Editing a nanobody against a T9SS type A sorting domain

The starting design was a nanobody modelled against a T9SS type A sorting domain-containing protein from an Ignavibacteriales bacterium. All structures here were computed, and each shift in binding was a prediction that no measurement confirmed.

Target sequence, possibly one domain of the protein: MFNSSTIIEYALLKEGVVTLNLYDITGRLVKQLVNEQKPMGRHKTTIESGNLASGVYIYSLRVDDININKKLVILK

Starting nanobody: QVQLVESGGGLVQSGDSLRLSCTASGRKLRFFVMGWYRQAPGKRRELVADIAAGGSTNYADSVKGRFTISRDNTKDTVYLQMNSLKPEDTAVYYCNAWALESLLTYWGKGTQVTVSS

Predicted complex (target, then binder):
């Protein structure tokens, strides 16, 4: 049984280089989930939570001049 | 309420160095990540470097080894040291930051960097 908070979905209105970073609440980079060119359309990124402690994280999605930051809660 | 102000841009020769700085002013916010983007004419804005409150850094491949990002939390300032500049580094450089409280993103107005051959 997997926690639904382990999947990050996003949509691109046009192709671009996507950076998706996961941080803990102290500002440490936990993992860079995406750093590559992605085509237009919907994308999903799965976070393997086996090595992550339960708690609150922040993910930061960047493409061109768009930067979206959101909380992510991991429960085990 | 929050203003990011860039400085340090200018016209330099290939091989030169420049140091950009960006200072946040206005309402006091805790900035989680601060960083730099750039946009050349006719090109899309791209991430150059950022630095998180915990000290973790990220760099575009095109600038690794030449650019160094740092921040001074006591002054709400982020710096970009740009060494070994090339004509392809010519762009408007924008400061970017986002705050922990709201997760909202803030942009500066940009500073022009021009590198002639």
């Amino acid at each position: 049984m997997f926690n639904s908070s382990t999947i990050i979905e996003y949509a691109l209105l046009k192709e671009g280089v996507v950076t998706l970073n996961l941080y803990d609440i102290t500002g440490r980079l936990v993992k860079q989930l995406v750093n590559e060119q992605k085509p237009m359309g919907r994308h999903k990124t799965t976070i393997e939570s086996g090595n992550l402690a339960s708690g609150v994280y922040i993910y930061s999605l960047r493409v061109d001049d768009i930067n979206i930051n959101k909380k992510l809660v991991i429960l085990k | 309420q929050v203003q990011l102000v860039e400085s340090g841009g200018g016209l330099v020769q290939s091989g030169d160095s420049l140091r950009l700085s960006c200072t946040a002013s206005g309402r006091k916010l805790r900035f989680f990540v601060m960083g730099w983007y750039r946009q050349a004419p006719g090109k899309r804005r791209e991430l150059v470097a950022d630095i998180a409150a915990g000290g973790s850094t990220n760099y575009a491949d095109s600038v690794k080894g030449r650019f160094t990002i740092s921040r001074d939390n006591t002054k709400d300032t982020v710096y970009l040291q740009m060494n070994s500049l090339k004509p392809e580094d010519t762009a408007v450089y924008y400061c970017n930051a986002w705050a922990l409280e709201s997760l909202l993103t803030y942009w500066g107005k940009g500073t022009q960097v021009t590198v002639s051959s």

Residues are numbered sequentially along each chain, not by an antibody scheme. The nanobody lay across the target's strands and neighbouring loops. In CDR3, W98 and L103 sat on target I58 and N69, while F32 and V33 of CDR1 met target Y23. CDR2 reached target L29 and formed a salt bridge to target R62, and the framework leaned on the loop holding target D64 and D65. Each mutant was made from, and compared with, the best design so far, called the incumbent. Edits always name nanobody residues.

The first mutant was F32->N/V33->Y/W98->T. F32 had rested on target Y23, I25, G27 and I58, and V33 on target Y23. W98 had covered target I58, S60 and N69, with hydrogen bonds to N67 and N69. The combination was predicted to impair binding, and no reliable pose emerged. Exchanging two aromatics for small polar groups probably cost buried surface, though no edit could be blamed individually.

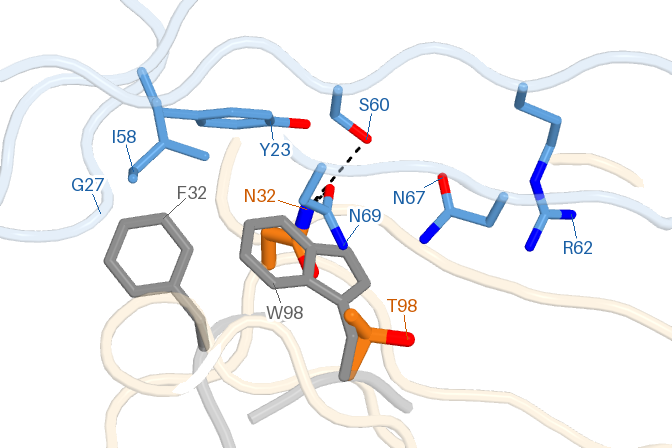
F32->N and W98->T near target Y23, I58 and N69, with old side chains gray, new ones orange and target residues blue. The close-ups each come from a single predicted structure, whose polar contacts are dashed; the discussion ignores those that don't recur across predictions.

In G54->R/N58->D/L103->M, the two CDR2 residues had only grazed the target, G54 at T26 to R28 and N58 at T19, N21 and Q32. L103 had lain against target I58, N69 and K70, its backbone hydrogen-bonded to N69. This mutant was expected to hurt binding. It could not be placed with confidence, which left the cause open.

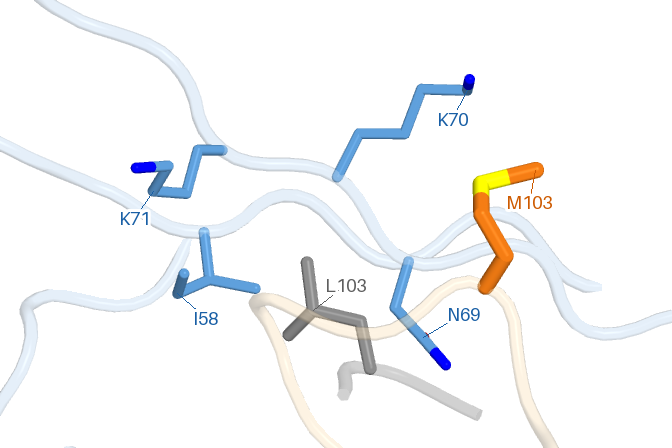
L103->M, laid onto the earlier pose, beside target I58, N69, K70 and K71.

L100->F changed a CDR3 residue that had no consistent contact with the target. It was predicted to improve binding greatly and became the incumbent. The new ring lay on target I25, T26 and G27. Nanobody A53 gained a backbone hydrogen bond to target G27, and W98 gained a bond to target S60, while F32 lost its hold on target Y23, I25 and G27. The larger, flat side chain apparently covered a nonpolar patch that leucine had not held.

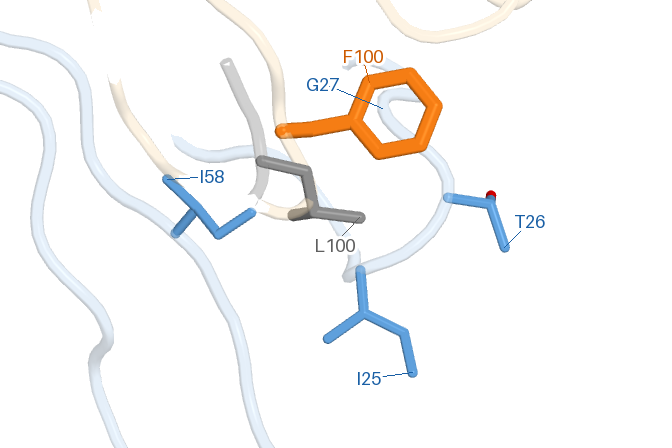
L100->F beside target I25, T26, G27 and I58.

S56->T added a methyl group to a CDR2 serine that had touched target L29. The edit was predicted to destabilize the complex severely, and no dependable pose remained. Branching next to the backbone may have been awkward here, but there were no contacts to show it.

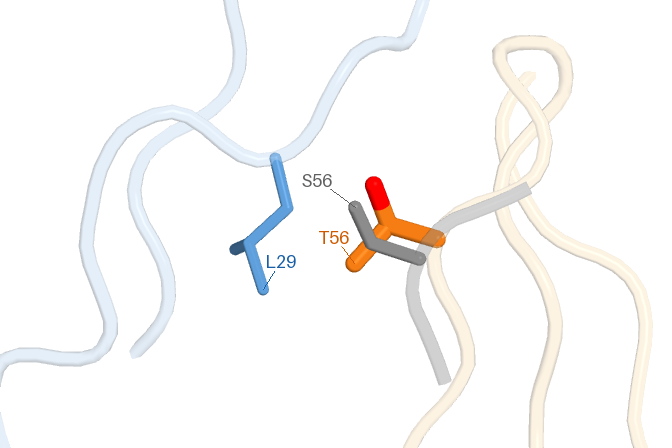
S56->T next to target L29.

A53->H/S56->G/F100->L altered the backbone partner of target G27, the serine on target L29 and the ring on target I25 to G27. A large loss of binding was predicted, and the placement became uncertain. Undoing the phenylalanine plausibly contributed, although either CDR2 edit could have too.

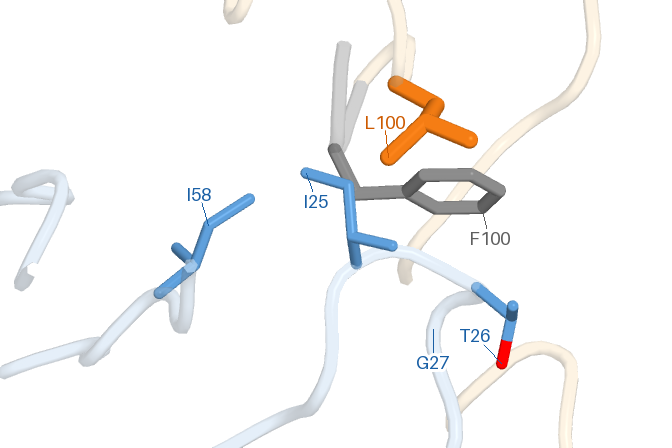
F100->L beside target I25, T26, G27 and I58.

L29->F concerned the nanobody's own L29, a CDR1 residue without a lasting target contact. It was expected to hurt binding badly and gave no trustworthy pose. Interface contacts did not explain this; the leucine may have supported the shape of its own loop.

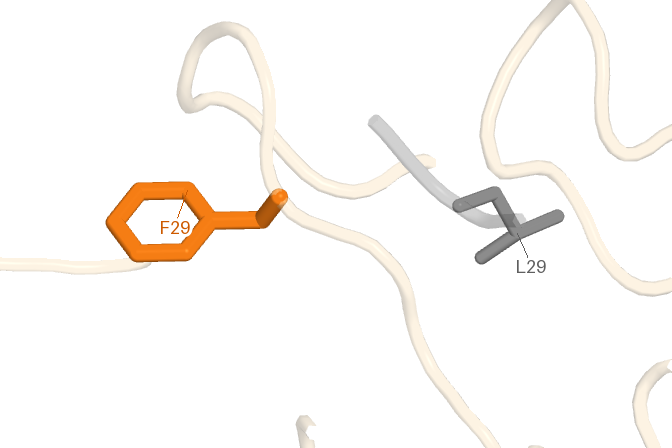
L29->F, laid onto the earlier pose, with no target residue close enough to draw.

F32->I replaced a CDR1 ring that, in the incumbent, no longer held steadily to the target. This edit was predicted to stabilize the complex and was carried forward. I32 settled against target Y23, G27 and I58, and nanobody G54 formed a backbone hydrogen bond with target G27. In the framework, Y37 and R45 gained contacts with target D65, the latter a salt bridge, while R44 let go of target K14 and E15. A compact hydrophobic side chain probably fitted beside F100 better than a second ring had.

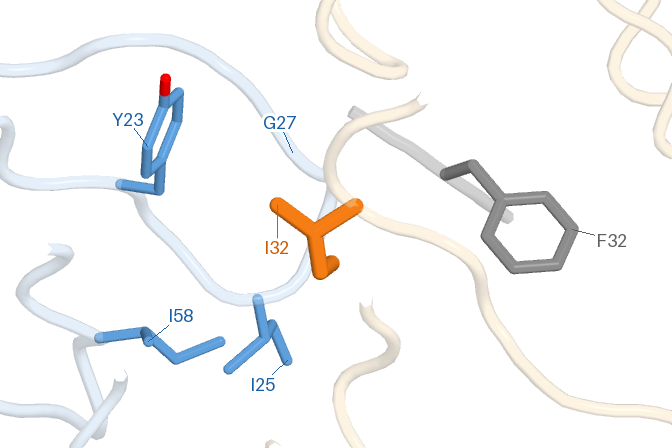
F32->I among target Y23, I25, G27 and I58.

I32->D put a carboxylate where isoleucine had met target Y23, G27 and I58. It was predicted to impair binding sharply, and the model found no convincing pose. Burying a charge means stripping away its water, and this largely nonpolar site probably offered nothing in return.

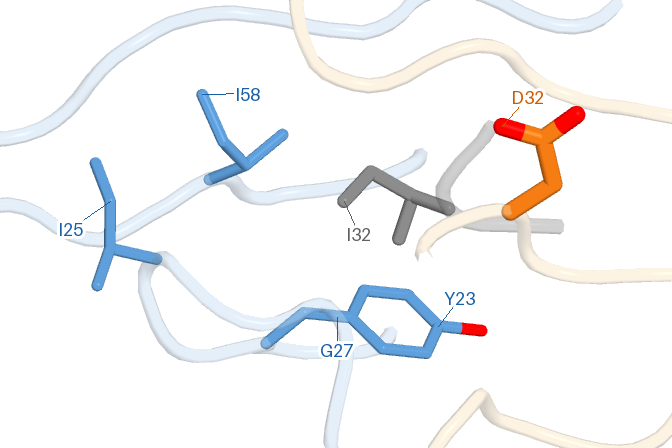
I32->D among target Y23, I25, G27 and I58.

A53->G/W98->L/F100->L shortened three side chains. A53 had brushed target T26 and G27. W98 had spanned target Y23, I58, S60 and N69 while bonding to N67, and F100 now lay on target I25, V56, I58 and K71. The mutant was predicted to destabilize the complex strongly. G53 made a backbone hydrogen bond to target G27, but L98 kept only target N69 and L100 only target I58. The leucines seemed too small to cover what the rings had covered, though their separate costs were unknown.

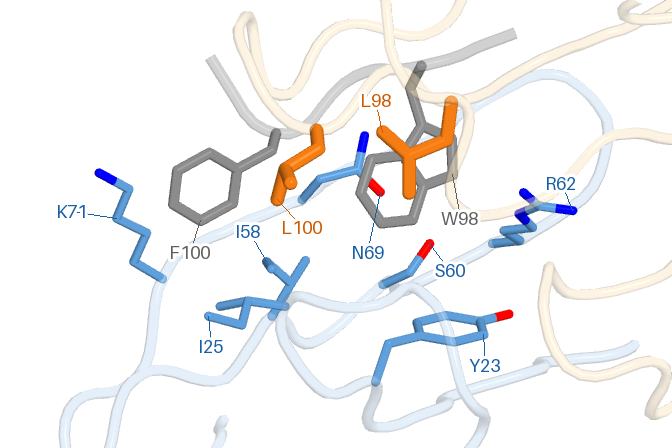
W98->L and F100->L near target Y23, I25, I58 and N69.

In A53->L/G54->A/S102->D, A53 had again been at the fringe of target T26 and G27, G54 had bonded to the backbone of G27, and S102 had no regular partner. Together the edits were expected to help binding, and the mutant became the incumbent. L53 rested on target G27, while A54 kept the backbone bond and added contact with target R28. Nanobody R30 gained a hydrogen bond to the backbone of target I25, and D102 stayed without a steady contact. A snugger fit around the target loop was a likely reason, but no edit was tested alone.

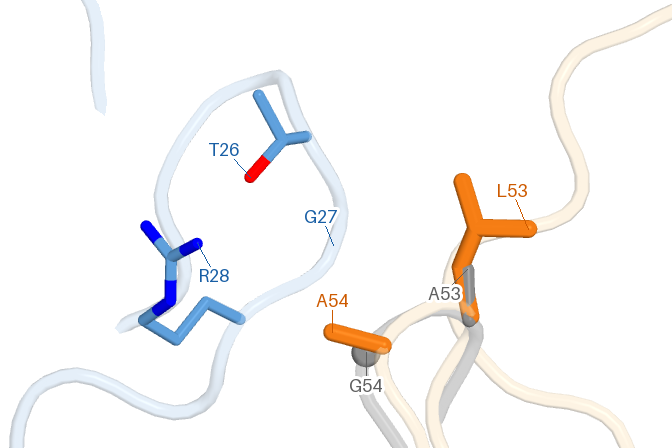
G54->A and A53->L along target T26, G27 and R28.

S56->F placed a ring where serine had touched target L29. Binding was predicted to stay about the same, so the incumbent stood. F56 still met target L29; nanobody T105 gained hydrogen bonds to target N67, and A52 lost target Y23. The position evidently had room, so bulk alone was unlikely to explain the threonine result in the earlier design.

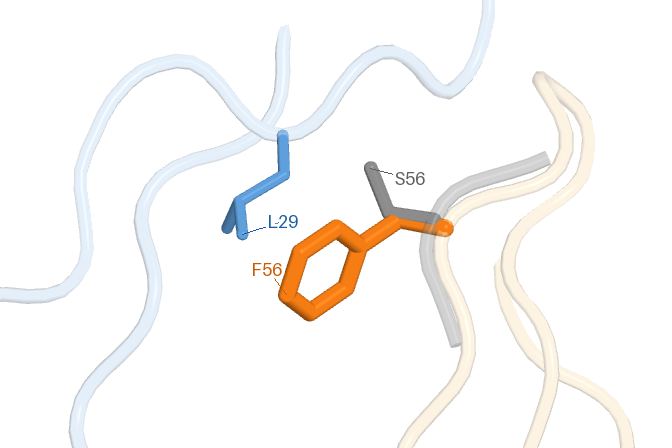
S56->F next to target L29.

I32->E changed the isoleucine, by now resting on target Y23 and G27, to an acid longer than aspartate. The edit was expected to hurt binding considerably, and no secure pose was found. The extra reach did not rescue the charge, supporting the inference that this site suited a hydrophobic group.

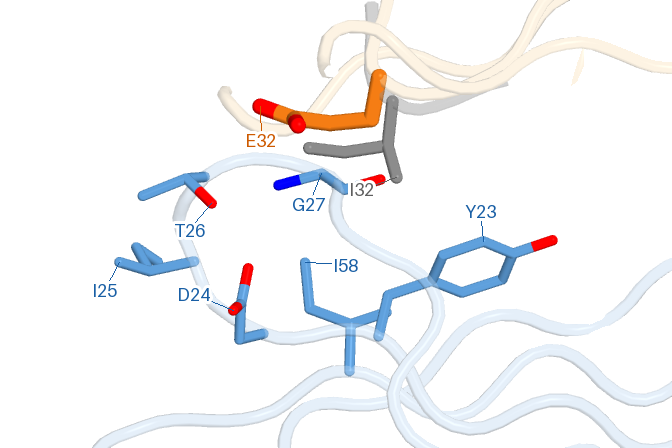
I32->E near target Y23 to G27 and I58.

L103->Y enlarged the leucine that lay on target I58, N69 and K70. It was predicted to impair binding greatly. Tyrosine kept target I58 and the packing and backbone bond at N69, but touched K71 instead of K70. Nanobody W98 and T105 even gained hydrogen bonds, to target S60 and N67 respectively. The contacts did not account for so large a loss, though the rigid ring may have fitted less well than leucine.

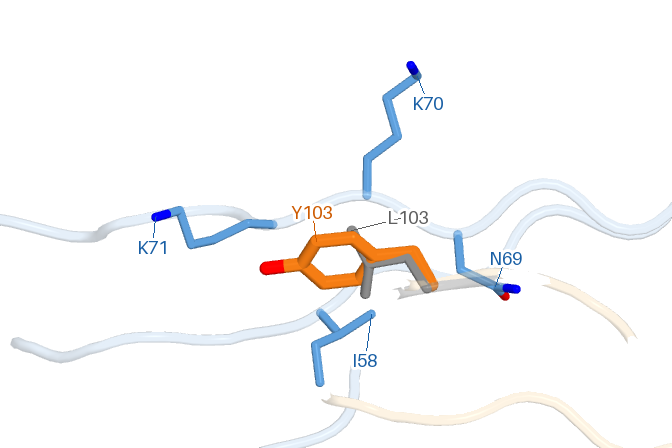
L103->Y beside target I58, N69, K70 and K71.

V33->L lengthened the valine that sat against target Y23. The predicted effect on binding was neutral, and valine was retained. L33 only skimmed target Y23 and R62, while nanobody T105 gained a hydrogen bond to target N67. The added carbon seemed to find nothing useful to fill.

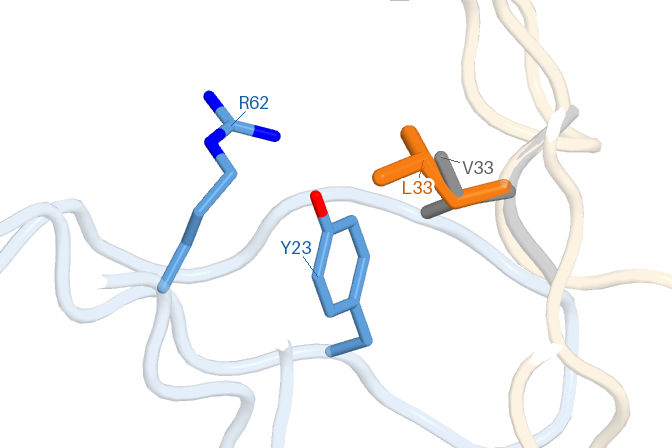
V33->L near target Y23 and R62.

In R30->N/F100->M/L103->F, R30 had bonded to the backbone of target I25, F100 had covered target I25, V56 and I58, and L103 had held target I58, N69 and K70. The trio was predicted to destabilize the complex markedly. N30 lost the bond, M100 no longer reached target V56, and F103 traded target K70 for K71, as tyrosine had. Any of these changes could have contributed.

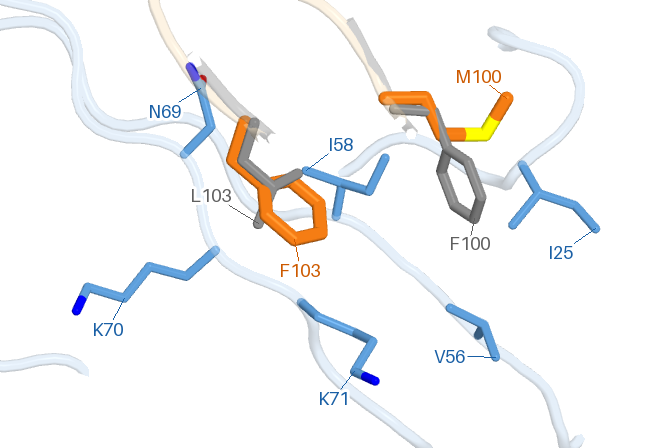
L103->F and F100->M near target I25, V56, I58, N69, K70 and K71.

T105->L replaced a CDR3 threonine in light contact with target N67 and N69. It was expected to hurt binding. Leucine did pack against target N67, but it had no hydroxyl to offer these amides. A small polar residue probably suited this edge better.

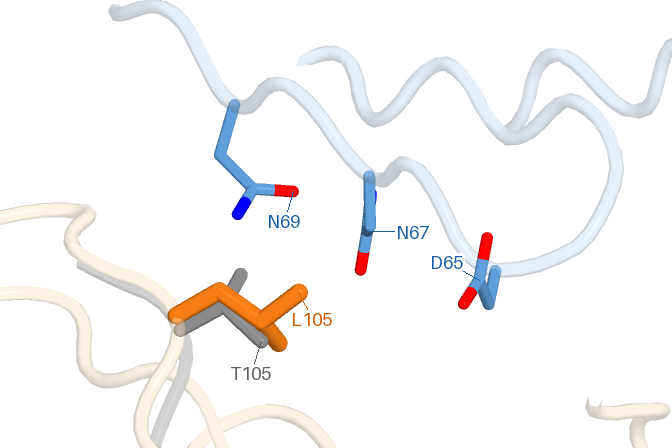
T105->L near target D65, N67 and N69.

L53->Y/F100->P/L103->Q changed the leucine on target G27, the ring on target I25, V56 and I58, and the leucine on target I58, N69 and K70. It was predicted to impair binding severely. Y53 moved to target T26, P100 touched target I25 and K71, and Q103 met only K71, without the backbone bond to N69. Nanobody I32 and V33 also left target Y23. With both CDR3 positions off target I58, the hydrophobic centre appeared to have loosened.

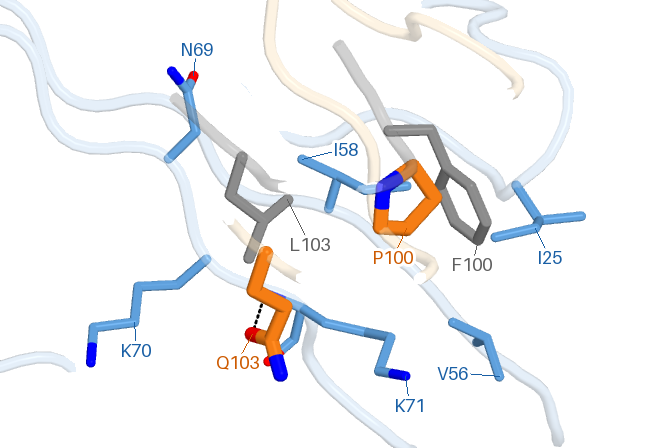
L103->Q and F100->P near target I25, V56, I58, N69 and K71.

L53->T/W98->S/F100->L altered the leucine on target G27, the tryptophan spanning target Y23, I58, S60 and N69, and the ring on target I25, V56 and I58. This mutant was expected to hurt binding a great deal. T53 stayed on target G27, but S98 offered just a hydrogen bond to target N69, and L100 reached only target I58. Nanobody R30 and I32 lost their contacts too. New hydrogen bonds from Y37 and T105 apparently could not replace the broad aromatic packing.

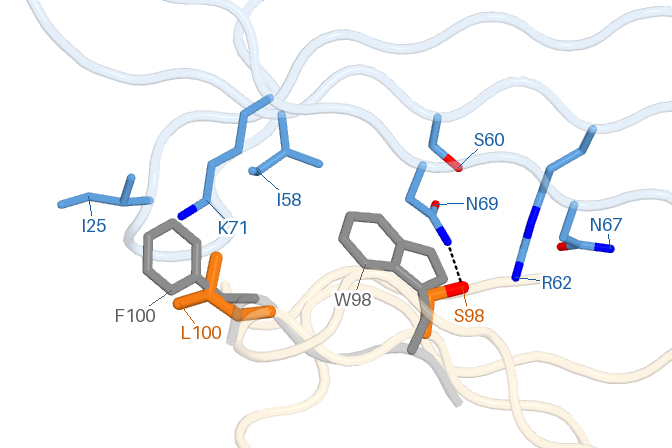
W98->S and F100->L near target I25, I58, S60 and N69.

The best design overall carried F32->I/A53->L/G54->A/L100->F/S102->D. It had a confidently modelled interface and was predicted to bind far better than the start.

Final nanobody: QVQLVESGGGLVQSGDSLRLSCTASGRKLRFIVMGWYRQAPGKRRELVADIALAGSTNYADSVKGRFTISRDNTKDTVYLQMNSLKPEDTAVYYCNAWAFEDLLTYWGKGTQVTVSS

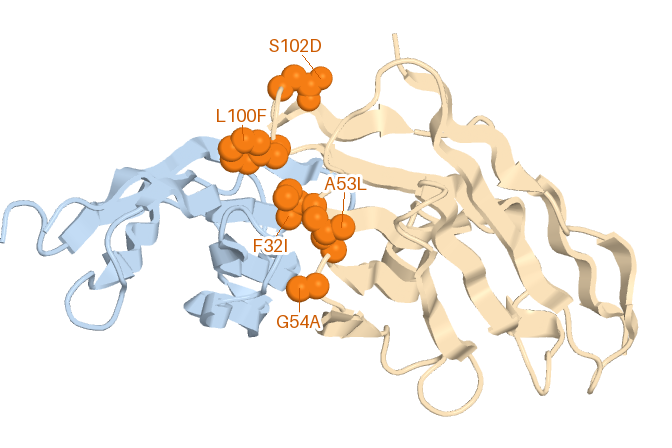
The whole final complex, with the target pale blue, the nanobody pale orange and the side chains that differ from the start as orange spheres.

The predictions favored a binder that covered the target's nonpolar surface at Y23, I25, V56 and I58 with well-fitted side chains. In the nanobody, that meant phenylalanine at 100, compact isoleucine at 32 and leucine at 103. Tryptophan at 98 joined this surface to target N67 and N69, although it was only ever replaced alongside other edits. Around them, L53 and A54 fitted the loop at target G27, backbone hydrogen bonds tied the nanobody to target G27 and N69, and framework R45 paired with target D65.

The predictions disfavored acids at nanobody position 32, a ring at 103 or 29, leucine in place of the polar T105, threonine at 56, and combinations that shrank the aromatics at 98 and 100. Leucine at 33 and phenylalanine at 56 were tolerated without benefit. Extra hydrogen bonds at the rim were not expected to make up for a poorer fit at the centre.